Researcher: The target is an adenosine deaminase domain-containing protein from Bacilli: MFIMNQKRIKEEKINQLREGQTAFAETHELIRLIKRDILKYDLHVHCDETPSGCWFIPLHERISS

The starting antibody Fv, with heavy (HC) and light (LC) chains each numbered sequentially, is: VH: QITLKESGPTLVKPTQTLTLTCTVSGFSLTSYLVHWIRQPPGKALEWLGVIKRKGNTAYNAAFMSRLTITKDNSKNQVVLTMNNMDPVDTATYYCARDDRSLDAYDYWGQGTLVTVSS VL: DIQMTQSPSSLSASVGDRVTITCKASQDVYSLLAWYQQKPGKAPKLLIYDASSRLTGVPDRFSGSGYGTDFTFTISSLQPEDIATYFCQQDFSDTETFGQGTKLEIK

The two are predicted to dock like this:
């Protein structure tokens, strides 16, 4: 049985978000870890909660010119 | 070589404002967070606060009414301002780097002792 | 804020003894728990991060374990140079907190 490192999985999801890609998290633990990083590093991300987890959607700053 | 160094006055009178500067080298303030932490003589470490990458701050609630942290990425400086100093604020003040991959403070400044007395 | 309660506040042990220090968080911090060593007059030094990961260069007699709220730091065989104060620290919340420290002395 392989035990997955939640922090490593969280880091992969955060890297996806920094690159402007959506990311999905299924477990309460992973969702809380991602939300913690969003707050800590001022990431502009929206969480769309579903019964199976949360979709994290990058909110890019608008280009005004 | 990664370094952090605290600088500023070592003696402050009660009610005065303390300003300390953390000057960093070997890494960019756009990539790493730097926190302020203090330690009264013989006592535990007390986290003071942090300025985040985009300028939002988080402060220890016990100090937030008199605490301001700012930074200048181009000068490699993180500045702590603490108003209305009191003798109980006598402590060694540290700045420390928060490493995202470790979620811990991997590099610390040497600290500067600030004494608050008449 | 997440309160970190460290036990014991001080202890005295002989060279070669196994030393155990505990840290309890008031809320779930998952694995986001670090241990620091601080010698008199010096800044803290990171030993353990992510509850159980040793930083490169830290001797293998130092170890950490735990998940959630209950964490343990162990020195498997105490050496004279290990005399210091040890602190735990959580990094889960936006407001960081430290344990009050455990002062370790040689008997």
């Amino acid at each position: 049985m392989f035990i997955m490192n939640q922090k490593r999985i969280k880091e992969e999801k955060i890297n996806q978000l920094r690159e402007g890609q959506t990311a999905f998290a299924e477990t309460h633990e992973l969702i809380r870890l991602i939300k913690r990083d969003i707050l800590k590093y001022d990431l502009h991300v929206h969480c769309d909660e579903t019964p199976s987890g949360c979709w994290f959607i990058p909110l890019h700053e608008r280009i005004s010119s | 070589q990664i370094t952090l160094k605290e600088s500023g006055p070592t003696l402050v009178k009660p009610t005065q404002t303390l300003t300390l500067t953390c000057t960093v080298s070997g890494f960019s303030l756009t990539s790493y967070l730097v926190h302020w932490i203090r330690q009264p003589p013989g006592k535990a470490l007390e986290w003071l606060g942090v300025i985040k990458r985009k300028g939002n701050t988080a402060y220890n609630a016990a100090f937030m009414s008199r605490l301001t942290i700012t930074k200048d990425n181009s000068k490699n400086q993180v500045v702590l301002t603490m108003n209305n100093m009191d003798p109980v604020d006598t402590a060694t003040y540290y700045c420390a780097r928060d490493d995202r991959s470790l979620d811990a403070y991997d590099y610390w400044g040497q600290g500067t002792l600030v004494t608050v007395s008449s | 804020d997440i309160q970190m309660t460290q036990s014991p506040s001080s202890l005295s042990a002989s060279v070669g003894d196994r030393v155990t220090i505990t840290c309890k968080a008031s809320q779930d911090v998952y694995s986001l728990l670090a241990w620091y060593q601080q010698k008199p007059g010096k800044a803290p030094k990171l030993l353990i991060y992510d509850a159980s990961s040793r930083l490169t260069g830290v001797p293998d007699r130092f170890s950490g374990s735990g998940y959630g709220t209950d964490f343990t730091f162990t020195i498997s065989s105490l050496q004279p140079e290990d005399i210091a104060t040890y602190f735990c620290q959580q990094d889960f919340s936006d407001t960081e907190t430290f344990g009050q420290g455990t002062k370790l002395e040689i008997k």

Modeller: All structures and outcomes here are computed predictions, with no binding measurements behind them.

Researcher: The first step is LC Asp50 to Leu with LC Asp94 to Tyr. What happens?

Modeller: LC Asp50 grazes target Lys7, and LC Asp94 rests against target Leu39. The modelled interface deteriorates sharply, with no reliable placement of the antibody. Removing two acids near a lysine-rich surface may be responsible. The start remains our template, the best design so far.

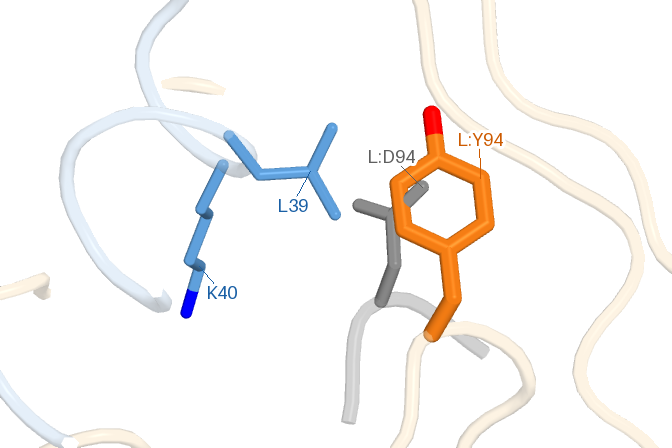
LC Asp94 to Tyr near target Leu39 and Lys40, with the old side chain gray, the new orange and the target blue. Dashes in these pictures mark polar contacts in a single prediction; only those that persist from model to model count as bonds in the text.

Researcher: What about HC Leu33 to Asp with LC Glu96 to Trp?

Modeller: HC Leu33 lies against target Lys40 and Tyr41, while LC Glu96 only brushes that lysine. The modelled interface deteriorates badly, leaving no dependable pose. Aspartate probably cannot replace leucine's nonpolar packing, though tryptophan's bulk could also contribute.

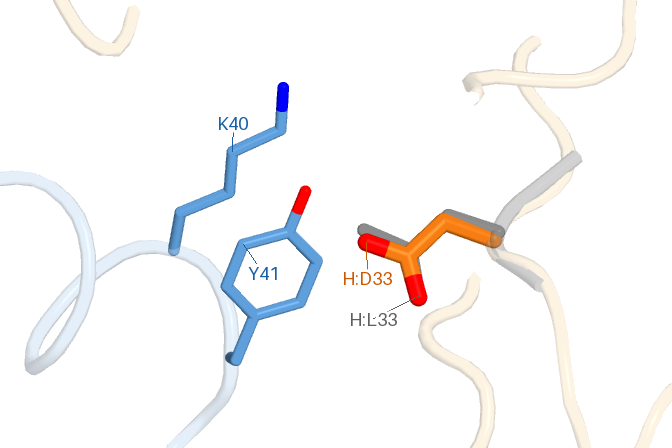
HC Leu33 to Asp beside target Lys40 and Tyr41.

Researcher: And HC Arg100 to Asn with LC Tyr30 to Phe?

Modeller: HC Arg100 forms a salt bridge with target Glu11 and touches target Tyr41, but sits near the target's positive Arg18. LC Tyr30 contacts target Glu29 and Arg32, hydrogen bonding to the latter. Here the modelled interface improves, and both mutations enter the template. The packing survives without that bridge or bond, and HC Lys54 gains a hydrogen bond to the backbone of target Asp42. Relief of charge repulsion is a plausible reason.

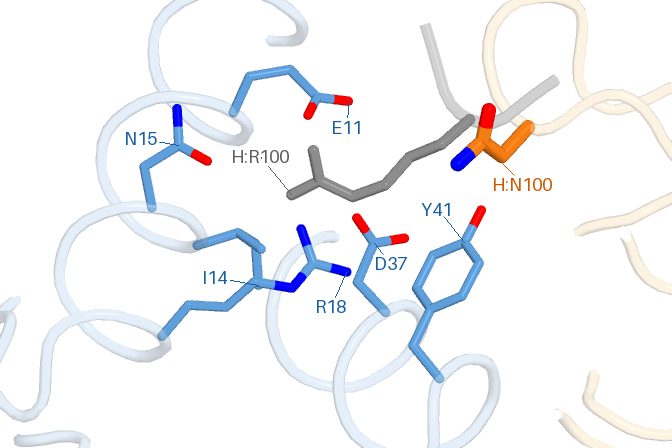
HC Arg100 to Asn among target Glu11, Arg18 and Tyr41.

Researcher: How do HC Lys52 to Asn and HC Asp98 to Gln fare?

Modeller: HC Lys52 hydrogen bonds to the backbone of target Leu39 and touches target Lys40 and Asp42. HC Asp98 makes a salt bridge with that Lys40. The deterioration is large, and no convincing complex emerges. Neutral amides presumably substitute poorly where the target offers charged partners.

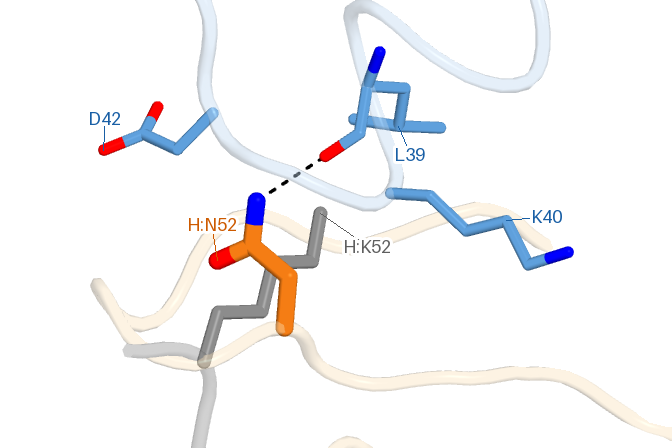
HC Lys52 to Asn with target Leu39, Lys40 and Asp42.

Researcher: Next, HC Asn56 to Tyr with LC Phe92 to Tyr?

Modeller: HC Asn56 hydrogen bonds to target Asp42, and LC Phe92 leans on target Arg32 and Arg36. The modelled interface deteriorates. HC Tyr56 touches the aspartate without bonding to it, while LC Tyr92 trades packing for a hydrogen bond at target Arg32 and bonds through its backbone to target Arg36. The new bonds apparently fail to repay the losses.

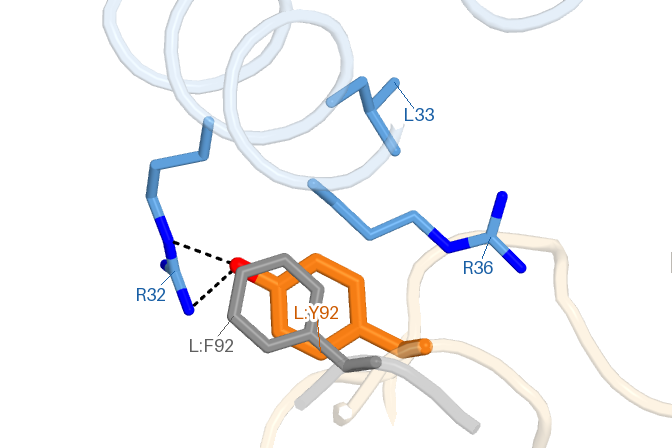
LC Phe92 to Tyr beside target Arg32, Leu33 and Arg36.

Researcher: What follows from HC Lys52 to Val with LC Phe92 to Ile?

Modeller: The lysine reaches target Leu39, Lys40 and Asp42, and the phenylalanine covers target Arg32 and Arg36. The modelled interface deteriorates severely, and the pose becomes uncertain. These shorter, branched side chains may lack the reach, and valine's cannot hydrogen bond.

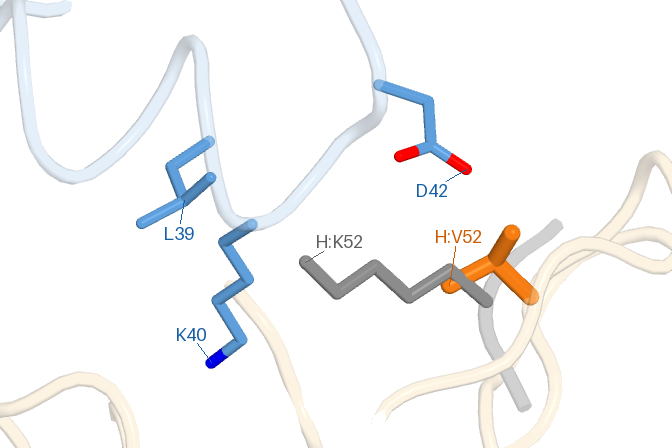
HC Lys52 to Val near target Leu39, Lys40 and Asp42.

Researcher: And HC Asn56 to Asp with LC Phe30 to Leu?

Modeller: HC Asn56 bonds to target Asp42, while LC Phe30 lies along target Glu29 and Arg32. This step brings a steep deterioration, with no trustworthy pose. I suspect repulsion between the two aspartates, although losing the aromatic ring may matter too.

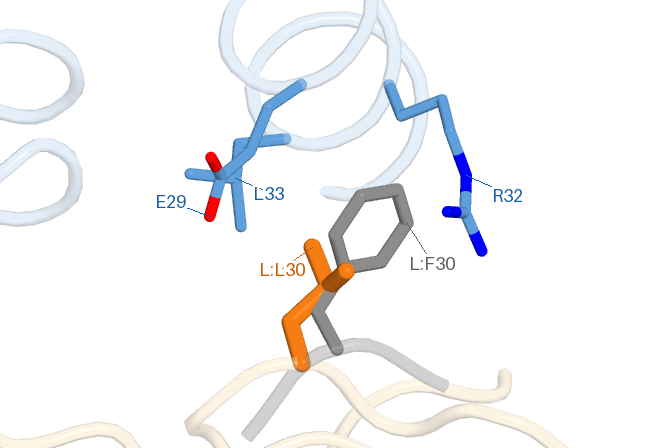
LC Phe30 to Leu with target Glu29, Arg32 and Leu33.

Researcher: What about HC Asn100 to Ser with LC Asp94 to Glu?

Modeller: HC Asn100 touches target Tyr41, and LC Asp94 touches target Leu39. The modelled interface improves, so the template takes both mutations. Each new residue keeps the same partner. Elsewhere, HC Lys52 gains a salt bridge to target Asp42 as HC Lys54 loses its contacts there. That rearrangement may help, but the mutated residues' own contacts do not explain the gain.

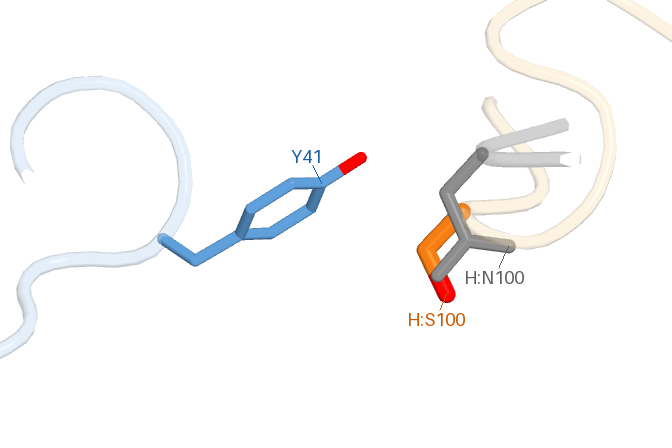
HC Asn100 to Ser beside target Tyr41.

Researcher: Then LC Phe30 to Tyr with LC Glu96 to Tyr?

Modeller: LC Phe30 now meets target Glu29, Arg32 and Leu33, while LC Glu96 scarcely reaches target Lys40. The pair improves the modelled interface and is carried forward. The restored LC Tyr30 contacts target Glu29 and Leu33, LC Tyr96 settles against target Lys40, and LC Phe92 picks up target Leu33. A ring along the lysine's hydrocarbon stem may be the benefit, though neither mutation is isolated.

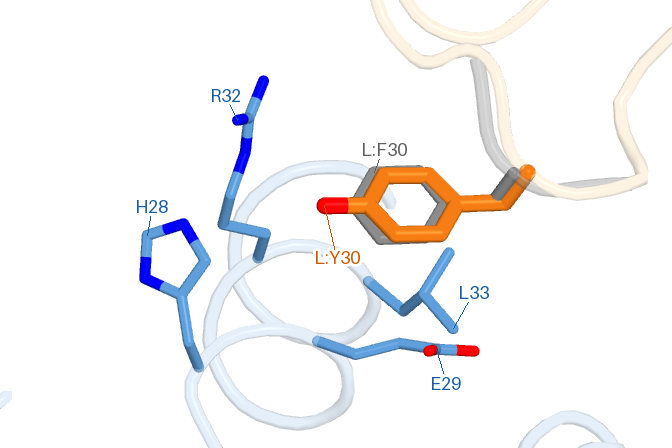
LC Phe30 to Tyr among target His28, Glu29, Arg32 and Leu33.

Researcher: How about LC Tyr30 to Trp with LC Phe92 to Thr?

Modeller: The tyrosine sits on target Glu29 and Leu33, and the phenylalanine spans target Arg32, Leu33 and Arg36. The modelled interface deteriorates greatly. LC Trp30 adds contact with target Arg32, but LC Thr92 merely skims target Arg36. The lost packing at LC position 92 seems the likelier cause.

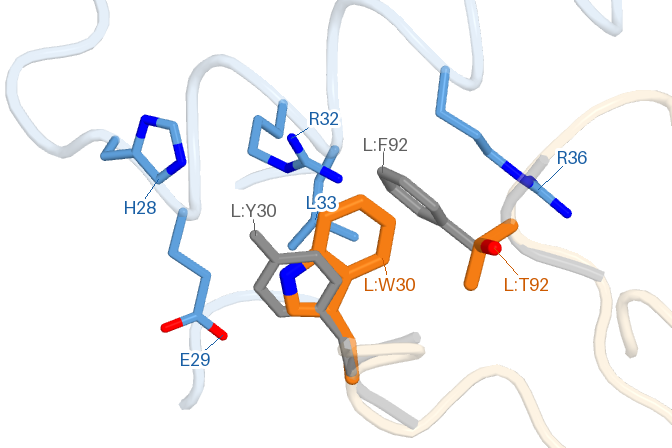
LC Tyr30 to Trp and LC Phe92 to Thr near target Glu29, Arg32, Leu33 and Arg36.

Researcher: And HC Asp99 to Tyr with LC Asp91 to Glu?

Modeller: HC Asp99 has no consistent target contact. LC Asp91 forms salt bridges with target Arg36 and Lys40, and its backbone also bonds to that arginine. A major deterioration follows, without a settled pose. Glutamate keeps the charge, so its extra length may disturb the bridging geometry, or the tyrosine may distort the HC loop.

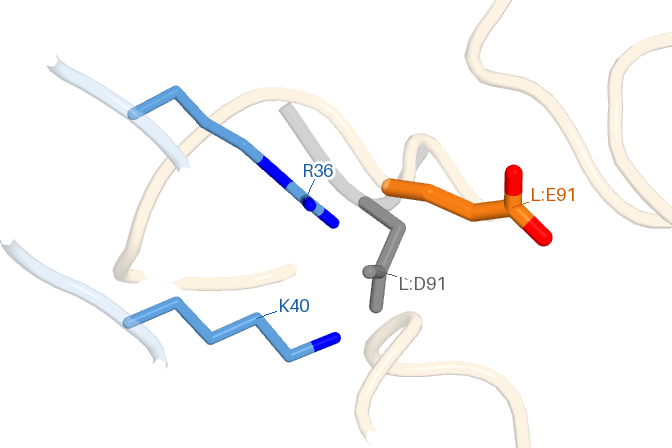
LC Asp91 to Glu beside target Arg36 and Lys40.

Researcher: What do HC Asp98 to Ser and LC Leu32 to Trp do?

Modeller: HC Asp98 pairs with target Lys40, and LC Leu32 touches target Arg36. The modelled interface deteriorates heavily, and the antibody sits differently. HC Ser98 makes no lasting contact, while LC Trp32 meets target Lys7, Lys10 and Leu33 and hydrogen bonds to target Glu11. Losing a charged anchor while adding bulk probably drives the shift.

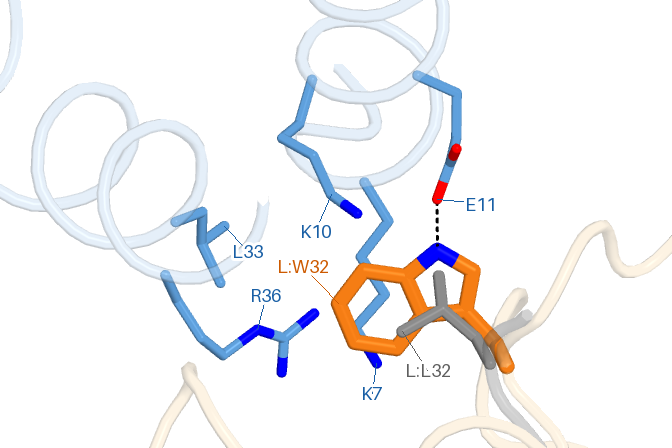
LC Leu32 to Trp among target Lys7, Lys10, Glu11, Leu33 and Arg36.

Researcher: Next, HC Ser100 to Arg with LC Phe92 to Tyr?

Modeller: The serine contacts target Tyr41, and the phenylalanine target Arg32, Leu33 and Arg36. With this pair the modelled interface deteriorates. HC Arg100 recovers the bridge to target Glu11 but presses against target Arg18, and LC Tyr92 retains only target Arg36. HC Leu33 also loses target Lys40, and LC Glu94 loses target Leu39. Repulsion and thinner packing could both contribute.

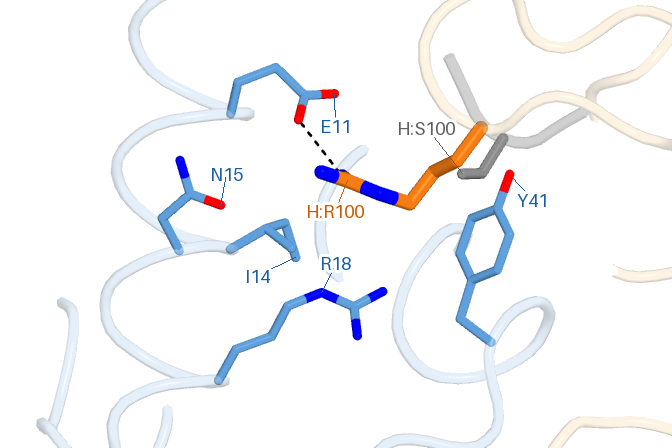
HC Ser100 to Arg with target Glu11, Arg18 and Tyr41.

Researcher: What about LC Leu32 to Tyr with LC Phe92 to Asp?

Modeller: Both old residues touch target Arg36, and the phenylalanine also covers target Arg32 and Leu33. The result is a deterioration. LC Tyr32 hydrogen bonds to target Lys10 and contacts target Leu33 and Arg36, while LC Asp92 forms a salt bridge with target Arg32. These gains seem not to replace the phenyl ring's broad contact.

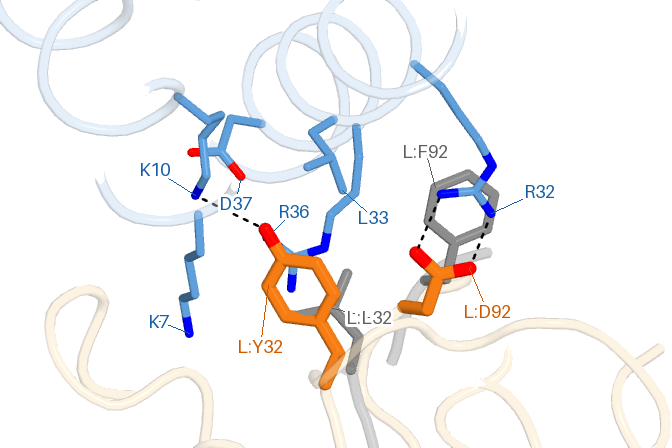
LC Leu32 to Tyr and LC Phe92 to Asp near target Lys10, Arg32, Leu33 and Arg36.

Researcher: And HC Asp103 to Pro with LC Asp91 to Leu?

Modeller: Both aspartates form salt bridges with target Arg36 and Lys40, and HC Asp103 also hydrogen bonds to target Tyr41. The modelled interface deteriorates drastically, with no credible placement. Those positive residues probably lose much of their charge compensation, and proline may also reshape the loop.

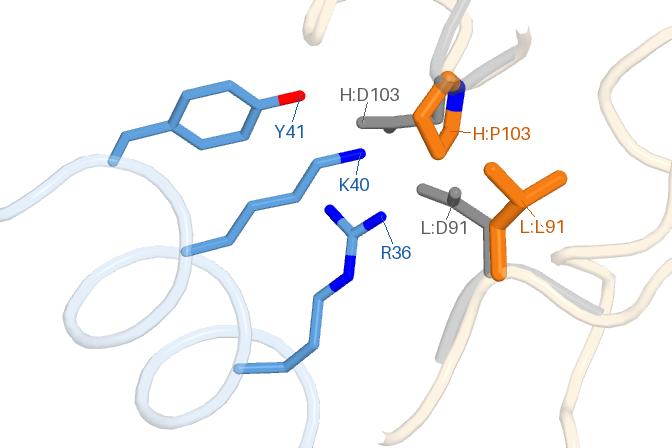
HC Asp103 to Pro and LC Asp91 to Leu beside target Arg36, Lys40 and Tyr41.

Researcher: How do HC Asn56 to Tyr and LC Phe92 to Trp fare?

Modeller: The asparagine bonds to target Asp42, and the phenylalanine lies across target Arg32, Leu33 and Arg36. The modelled interface deteriorates sharply. LC Trp92 keeps those partners, while HC Tyr56 touches the aspartate without the hydrogen bond. That loss may contribute, but the contacts do not explain so large a drop.

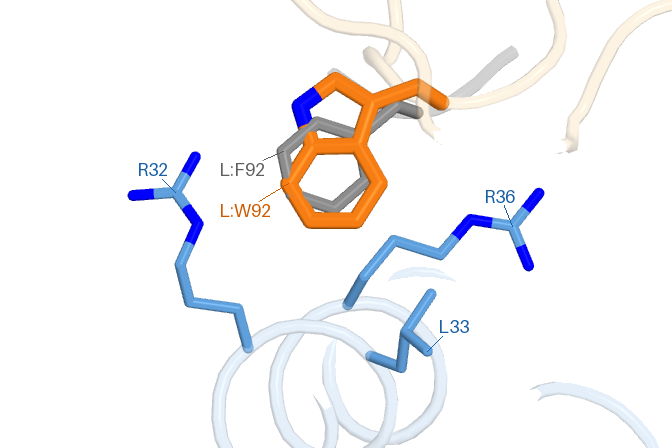
LC Phe92 to Trp with target Arg32, Leu33 and Arg36.

Researcher: Which design comes out best overall?

Modeller: The template from step nine, which differs from the start by HC Arg100 to Ser, LC Asp94 to Glu and LC Glu96 to Tyr. Its modelled interface is greatly improved and confidently predicted. Its sequence is: VH: QITLKESGPTLVKPTQTLTLTCTVSGFSLTSYLVHWIRQPPGKALEWLGVIKRKGNTAYNAAFMSRLTITKDNSKNQVVLTMNNMDPVDTATYYCARDDSSLDAYDYWGQGTLVTVSS VL: DIQMTQSPSSLSASVGDRVTITCKASQDVYSLLAWYQQKPGKAPKLLIYDASSRLTGVPDRFSGSGYGTDFTFTISSLQPEDIATYFCQQDFSETYTFGQGTKLEIK

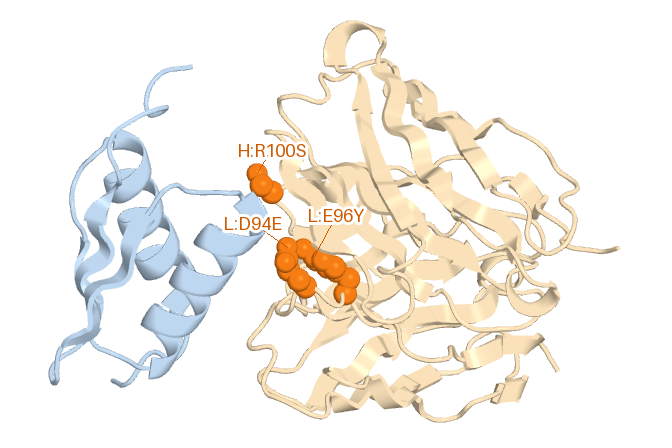
The whole final complex, with the target pale blue, the binder pale orange and side chains that differ from the start as orange spheres.

Researcher: So what does this target want from a binder?

Modeller: Mutations come in pairs here, so individual preferences are inferences. The predictions favor aspartates at HC 98, HC 103 and LC 91 around the target's helical Arg36 and Lys40, with HC Leu33 and LC Tyr96 packed against that lysine. At target Asp42, they favor the hydrogen bond donors HC Lys52 and HC Asn56. Across target Glu29, Arg32, Leu33 and Arg36, they favor phenylalanine at LC 92, tyrosine or phenylalanine at LC 30, and leucine at LC 32. A small neutral residue appears to suit HC 100, and glutamate fits at LC 94 beside target Leu39.

The predictions argue against removing or lengthening the central aspartates, placing like charges near target Arg18 or Asp42, and trading snug packing for extra bulk or polar contacts.